# Mutating a minibinder against a Bacillota RiboL-PSP-HEPN domain-containing protein

The target was a RiboL-PSP-HEPN domain-containing protein from Bacillota.

Target sequence: MTTNEIKNAITTWSNWASDTHVQRYDIALLKIWIQFERFISELIITYSTGHSSEKGYAPILKIQFQDEEQFNAFMREGNKKYVEYLNKIEKLSKHIFVNDPFDVIFLDVTNKNAYEQLKALRNYIAHESGEAKSKLINLCFSGNANNFLEPNDFLLTRERSTRNTYYTYYITIIQNIVDLLVDPPT

Starting binder sequence: DDDDDDELRELLEELEEYLEKKYGIRINLEFLNSDDREAFAEFFEFLEEKFGEIFFEFFRDRFRDR

A model of the two together, with the target as the first chain:
Amino acid sequence: MTTNEIKNAITTWSNWASDTHVQRYDIALLKIWIQFERFISELIITYSTGHSSEKGYAPILKIQFQDEEQFNAFMREGNKKYVEYLNKIEKLSKHIFVNDPFDVIFLDVTNKNAYEQLKALRNYIAHESGEAKSKLINLCFSGNANNFLEPNDFLLTRERSTRNTYYTYYITIIQNIVDLLVDPPT
Amino acid sequence: DDDDDDELRELLEELEEYLEKKYGIRINLEFLNSDDREAFAEFFEFLEEKFGEIFFEFFRDRFRDR
Repeated sequence: MTTNEIKNAITTWSNWASDTHVQRYDIALLKIWIQFERFISELIITYSTGHSSEKGYAPILKIQFQDEEQFNAFMREGNKKYVEYLNKIEKLSKHIFVNDPFDVIFLDVTNKNAYEQLKALRNYIAHESGEAKSKLINLCFSGNANNFLEPNDFLLTRERSTRNTYYTYYITIIQNIVDLLVDPPT
Repeated sequence: DDDDDDELRELLEELEEYLEKKYGIRINLEFLNSDDREAFAEFFEFLEEKFGEIFFEFFRDRFRDR
């Protein structure tokens, strides 16, 4: 399981957004997050079917699925024909793995907060529904609607602890999560 | 105190064979033999919810009642 596609997406869309004639960091973030969703979906399948990352890491399994078809059948709810891994990973991975590799996201406060904020940003950028806006305000603006900024404006404001833009802050967190998922520290 | 633990181990081995044949999954029985009975009950509650087989409720209850 390689990280090339998510890392290339980060580079490509970041360079595109930084063009002085573009300046659309919200669209770049959406594109990168979609590739990250794909990466996570492929990785949990790779690990739960007993296969290794490109770095040779393989978690110890509580449940081993025979193949992707068995994993996808396990993940489906009722008659729905598609699977939404990102909303279920936190609850599922603890039952699949002995030492859960997705703890890099869900047991690290910074990474979990960023992960939930990124889901809210992605949903609002893509759908702009009232429900998506309310969730984004709660997660990124401390529930204060008076402080709300549209995502492209918000992503260019600075995160206090790093002094980076929120765009750079989130992209750095995504890069670190990807690296730790395929090669956790020994 | 009773002989239920030995019977439970035999039932768990049959369960492993059944799940592999019917669903194509393999359960790590060494994990299931730990002393953390609540973790086992939670694991079988998860399996019952997912597969809908009544025997998972039986295993969940056996671990929680101890």

All structures and binding effects described here were predicted by computation, and none was measured.

## The binder's loop and flanking helices

The first variant, Y23H+N28D+F46G+F51L, ranked higher than the starting design and became the current lead. In binder helix 1, His23 made a backbone hydrogen bond to target Gln70, which tyrosine had only brushed. In the loop, Asp28 lost the asparagine's hydrogen bonds to target Leu61 and Lys62. Binder Phe46 (helix 2) had rested against target Phe74, Leu92 and His95, and binder Phe51 (helix 3) against the same Phe74, but their replacements made no lasting contact.

The binder also shifted, bringing its Ile27 onto target Ile63 and its Asp36 into a salt bridge with target Lys62, while its Ile25, Phe43 and Lys50 lost some contacts. Removing aromatic bulk may have allowed a better seating, though no single mutation could be credited.

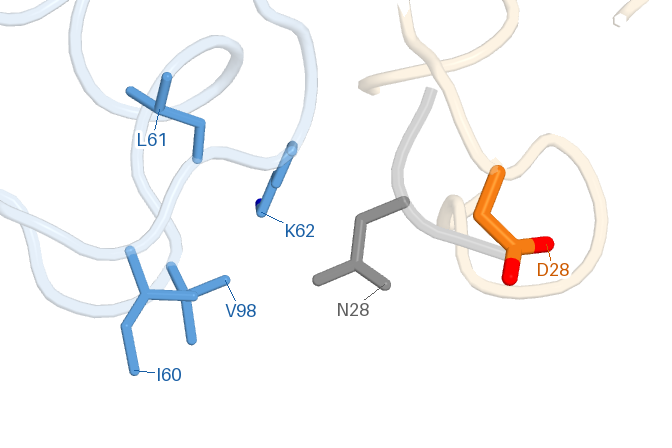
Binder mutation N28D, with the old side chain in gray, the new one in orange and target Ile60, Leu61, Lys62 and Val98 in blue. Dashes in these pictures mark polar contacts in a single prediction; the text follows the consensus of the predictions, so the two can differ.

D35Q+D36Q+F40L+E42W, all in helix 2, ranked far lower than the current lead, and the binder could no longer be placed reliably. Binder Asp36 had paired with target Lys62 and hydrogen-bonded to target His95, while binder Phe40 had sat against target Ile63, Phe74 and His95. Losing that charge and that ring seemed the likeliest cause, since binder Asp35 and Glu42 had offered little or no contact.

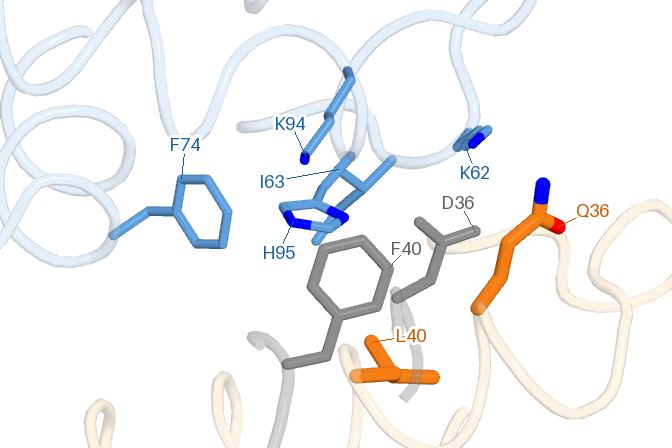
D36Q and F40L laid onto the earlier design's pose, with target Lys62, Ile63, Phe74 and His95.

With H23F+D35G, the modelled interface deteriorated sharply, leaving no dependable pose. Binder His23 had made a backbone hydrogen bond to target Gln70, and binder Asp35 had only grazed target His95. Those contacts explained little, although flexible glycine may have destabilized helix 2.

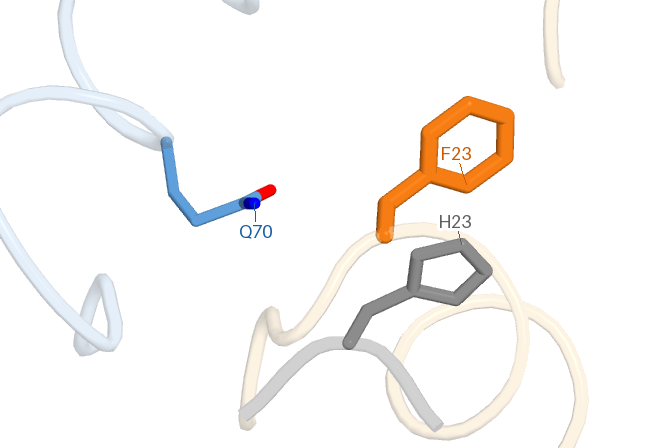
H23F beside target Gln70.

I25M+A39S also ranked far lower, with the binder's position uncertain. In the binder loop, Ile25 had nestled against target Ile63 and Gln70, and in helix 2, Ala39 had lain against target His95. Methionine is longer and more flexible than isoleucine, and serine puts a hydroxyl where a plain methyl sat, so either could have spoiled a close fit.

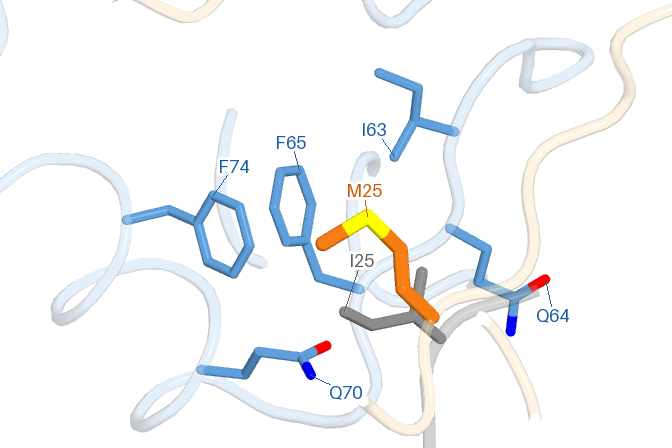
I25M among target Ile63, Phe65, Gln70 and Phe74.

R26E+F40L made the modelled interface deteriorate severely, and no convincing complex emerged. Binder Arg26 had lain along target Gln64, their backbones hydrogen-bonded. Glutamate could in principle keep that bond, but it reverses the charge and shortens the side chain. Leucine at binder position 40 may also have underfilled the space between target Ile63, Phe74 and His95.

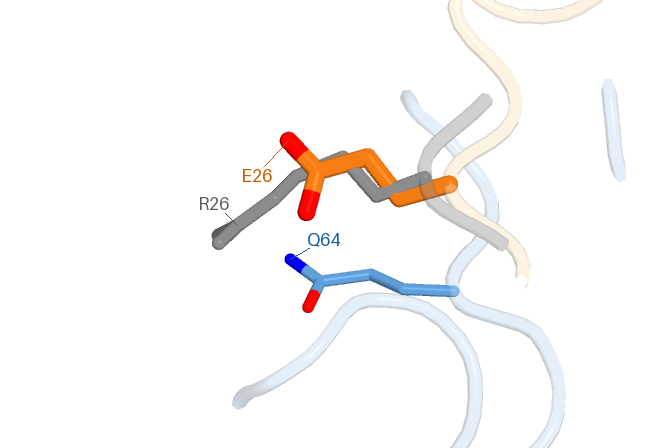
R26E next to target Gln64.

The loop pair R26L+I27V ranked far below the current lead and gave no trustworthy placement. Binder Arg26 and Ile27 had contacted target Gln64 and Ile63, respectively. Valine is a carbon short of isoleucine and may have reached the target poorly, while branched leucine may have been a poor substitute for arginine's long aliphatic stem.

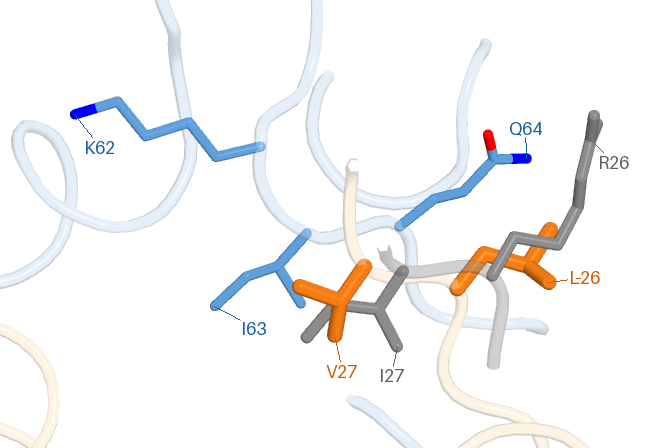
R26L and I27V with target Lys62, Ile63 and Gln64.

For I25H+I27Q+D36T+E42D, the ranking was far lower and the pose unresolved. Binder Ile25 and Ile27 had both covered target Ile63, a hydrophobic side chain that polar replacements would probably suit poorly. Neutral threonine also could not reproduce the salt bridge from binder Asp36 to target Lys62. Binder Glu42 had no stable contact to lose.

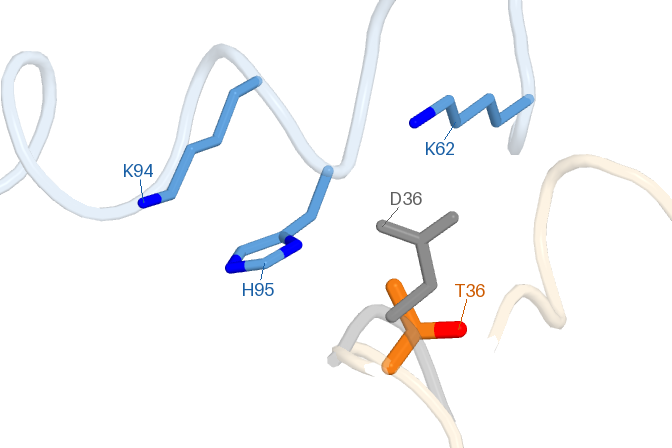
D36T superposed on the earlier design's pose, near target Lys62, Lys94 and His95.

The modelled interface deteriorated greatly with I27F+D28S, which left the docking in doubt. Binder Ile27 had leaned on target Ile63, whereas binder Asp28 had merely skimmed target Lys62. Phenylalanine kept position 27 hydrophobic, so its larger, flatter shape may have been the problem, unless serine altered the loop's conformation.

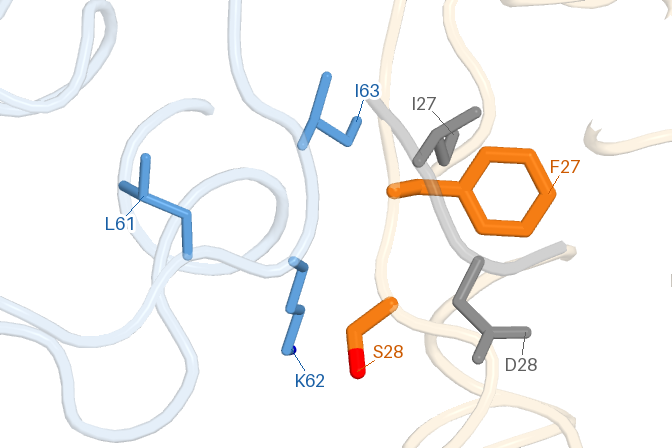
I27F and D28S alongside target Leu61, Lys62 and Ile63.

## The aromatic face of helix 2

F40Y+F43L ranked lower than the current lead. Binder Phe40 had engaged target Ile63, Phe74 and His95, but tyrosine only just reached target Lys62. Binder Phe43 had covered target Phe65, Ala73 and Phe74, whereas leucine made only glancing contact with target Ile63 and His95.

The pose shifted, so that binder Ile25 met target Phe65 and Phe74, binder Leu47 met that same Phe74, and binder His23 lost its bond to target Gln70. An added hydroxyl and a missing ring probably fitted this largely nonpolar patch less well.

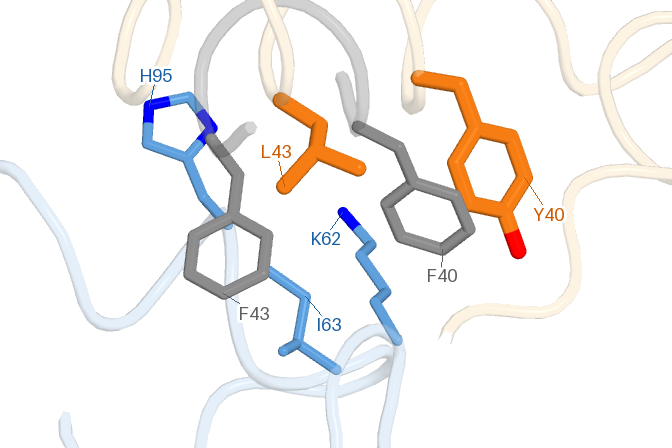
F43L and F40Y with target Lys62, Ile63 and His95, the old binder laid onto the new pose.

## Where the loop meets the helices

G24V+L32Y+D35K+A39E ranked far lower, without a credible bound arrangement. In the loop, binder Gly24 had shared a backbone hydrogen bond with target Gln66, possibly in a conformation difficult for valine. Glutamate may have crowded the spot where binder Ala39 met target His95. Binder Leu32 and Asp35 had been only lightly in touch with target Lys62 and His95, respectively.

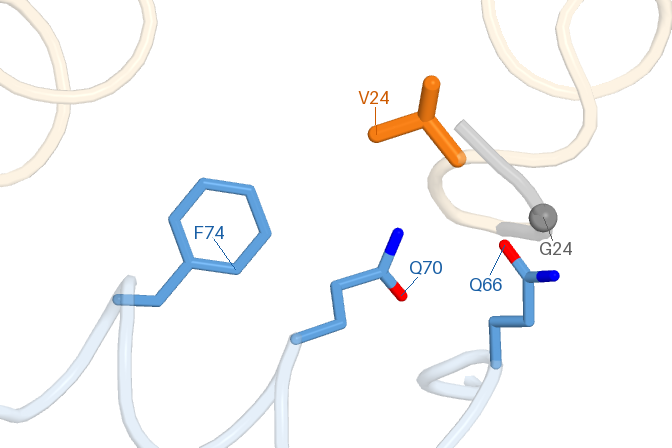
G24V near target Gln66, Gln70 and Phe74.

Under L32K+E42R, the modelled interface deteriorated badly and the placement became unreliable. The old contacts did not account for this, as binder Leu32 had only brushed target Lys62 and binder Glu42 had no regular partner. The added positive charge may have been unfavorable near target Lys62 and other basic residues.

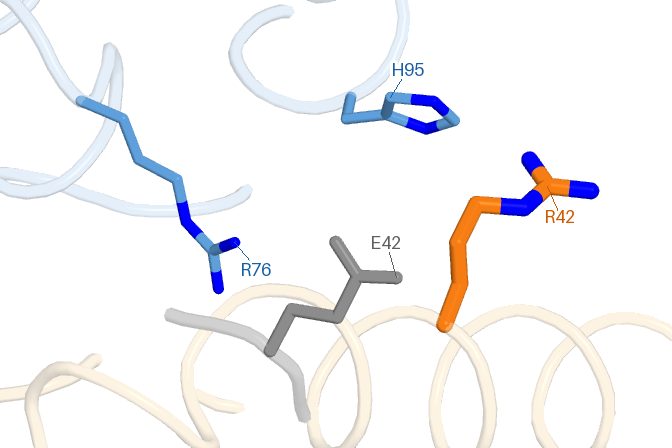
E42R laid onto the earlier design's pose, with target Arg76 and His95.

R26H+D36Q ranked far lower too, and yielded no well-defined complex. Histidine may have lain less well along target Gln64 than binder Arg26 had. Glutamine can form hydrogen bonds, but it lacks the charge with which binder Asp36 had attracted target Lys62. Either mutation could have been responsible.

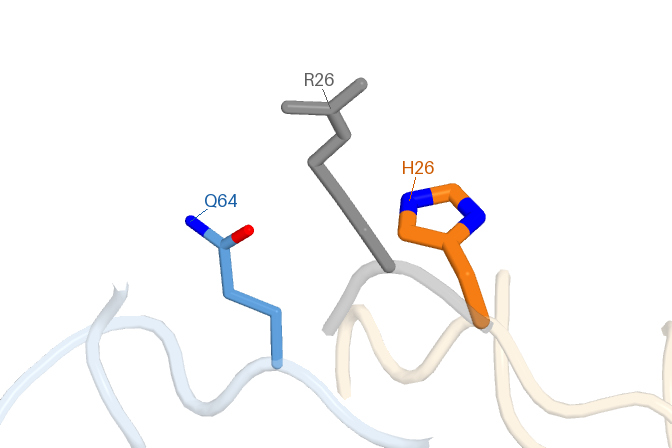
R26H beside target Gln64.

With I25V+L32F+D36E+F40M, the design ranked far lower and its pose was uncertain. Valine shortened binder Ile25, which had met target Ile63 and Gln70, and phenylalanine added bulk beside target Lys62. Glutamate lengthened the acid paired with that lysine, and methionine removed the ring facing target Ile63, Phe74 and His95. Preserving charge and hydrophobicity was apparently not enough, which suggested that shape mattered as well.

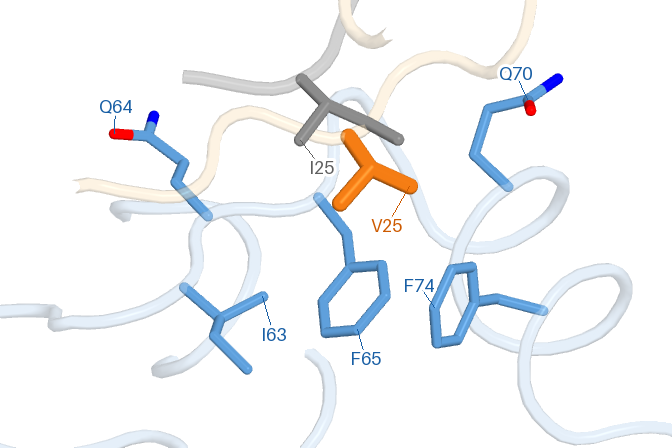
I25V with target Ile63, Phe65, Gln70 and Phe74.

R26K+I27V caused a large deterioration of the modelled interface, again with no reliable docking. Lysine kept the positive charge of binder Arg26 beside target Gln64, while valine trimmed the side chain facing target Ile63. Both variants containing I27V had now fared badly, which cast suspicion on it, but both had also lost the arginine.

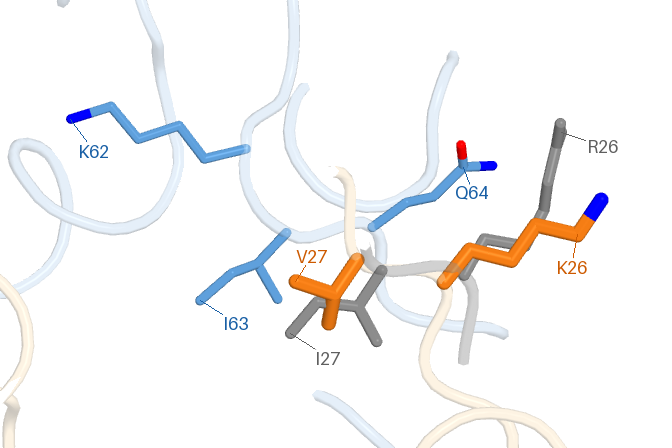
R26K and I27V near target Lys62, Ile63 and Gln64.

With H23Y+E42L, the modelled interface improved greatly, and this variant became the current lead. Binder position 23 returned to tyrosine and kept its backbone hydrogen bond to target Gln70. In helix 2, Leu42 settled against target Glu77, whereas glutamate had found no consistent partner. Binder Phe31, Ala39 and Phe43 also gained contacts with target Ile60, Phe74 and Ile63, respectively.

Leucine may have relieved repulsion between the glutamates while offering a nonpolar surface to the stem of target Glu77. Neither mutation was tried alone, however, so the tyrosine may have contributed too.

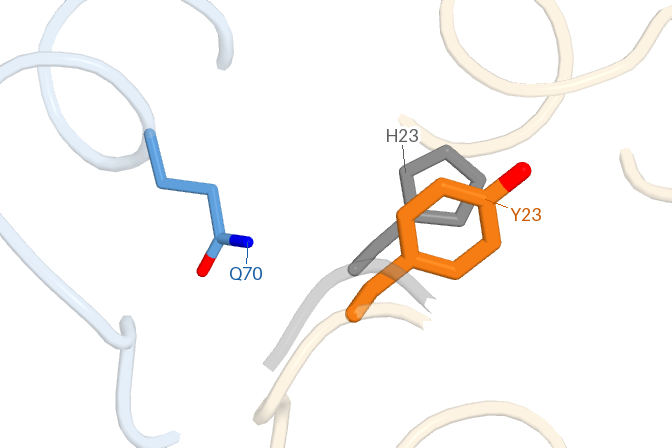
H23Y next to target Gln70.

## The hydrophobic patch and the periphery

R26Y+F31Q+F43H+F44L ranked far lower than the new lead. Binder Tyr26 kept the backbone bond to target Gln64 and also reached target Gln66, but binder Gln31 lost the phenylalanine's hold on target Ile60, Lys62 and Val98. Binder Phe43 had spanned target Ile63, Phe65, Ala73 and Phe74, whereas histidine met target Phe74, Met75 and Leu92 and hydrogen-bonded to target Lys88. Binder position 44 traded a faint contact with target Ile63 for one with target Phe74.

Binder Ile25 moved from target Ile63 and Gln70 to target Phe65 and Phe74. Binder Gly24 gained a backbone bond to target Gln66, while binder Tyr23 lost its bond to target Gln70. The new contacts apparently could not make up for the lost hydrophobic ones.

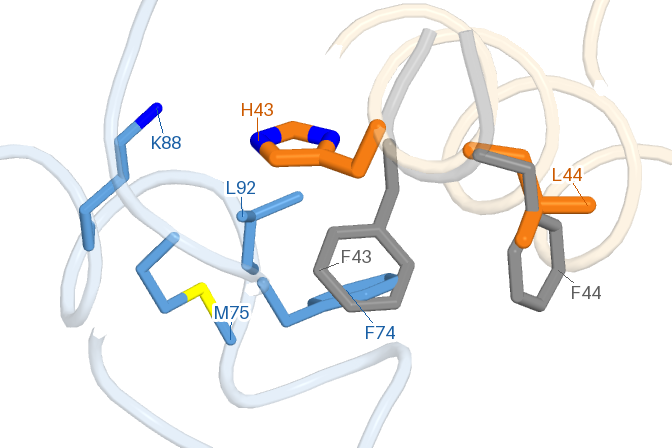
F43H and F44L with target Phe74, Met75, Lys88 and Leu92, the old binder laid onto the new pose.

E10R+K50M ranked far lower than the current lead, and the binder could not be positioned with confidence. Neither binder Glu10 in helix 1 nor Lys50 in helix 3 had held a lasting contact, so the interface offered no explanation. An effect on the binder's own fold was possible.

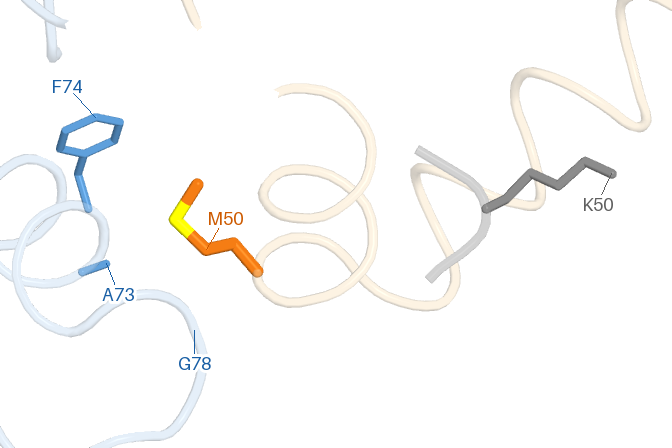
K50M superposed on the earlier design's pose, near target Ala73, Phe74 and Gly78.

## The interface as a whole

The best design was the H23Y+E42L variant, which ranked far higher than the start and had a confidently predicted interface. Because position 23 had reverted, its net mutations were N28D+E42L+F46G+F51L.

Final binder sequence: DDDDDDELRELLEELEEYLEKKYGIRIDLEFLNSDDREAFALFFEGLEEKLGEIFFEFFRDRFRDR

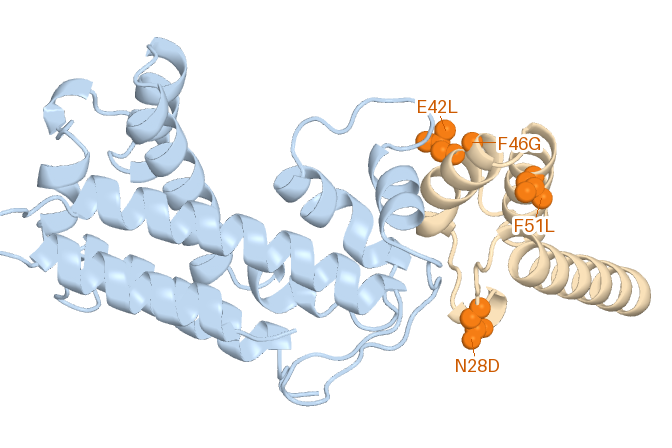
The final complex, with the target in pale blue, the binder in pale orange and side chains that differ from the start as orange spheres.

The predictions favored a binder loop running along the target's loop, with backbone hydrogen bonds from binder Arg26 to target Gln64 and from binder Asp28 to target Lys62. Nearby, binder Tyr23 bonded to target Gln70. The preferred loop kept isoleucine at positions 25 and 27, an aromatic Phe31 against target Ile60, Lys62 and Val98, and a nonpolar Leu32 beside that lysine.

On binder helix 2, they favored a short acid at 36 for target Lys62 and His95, a small alanine at 39 against target Phe74 and His95, and leucine at 42 beside target Glu77. Phenylalanines at 40 and 43 together covered target Ile63, Phe65, Ala73, Phe74 and His95. The starting rings at binder positions 46 and 51 were dispensable in this pose.

Since mutations always came in groups, each preference remained an inference. Taken together, the predictions argued against polar or reshaped side chains at binder positions 25, 27, 31, 40 and 43, against replacing Arg26 or Asp36, and against extra bulk at 24 or 39.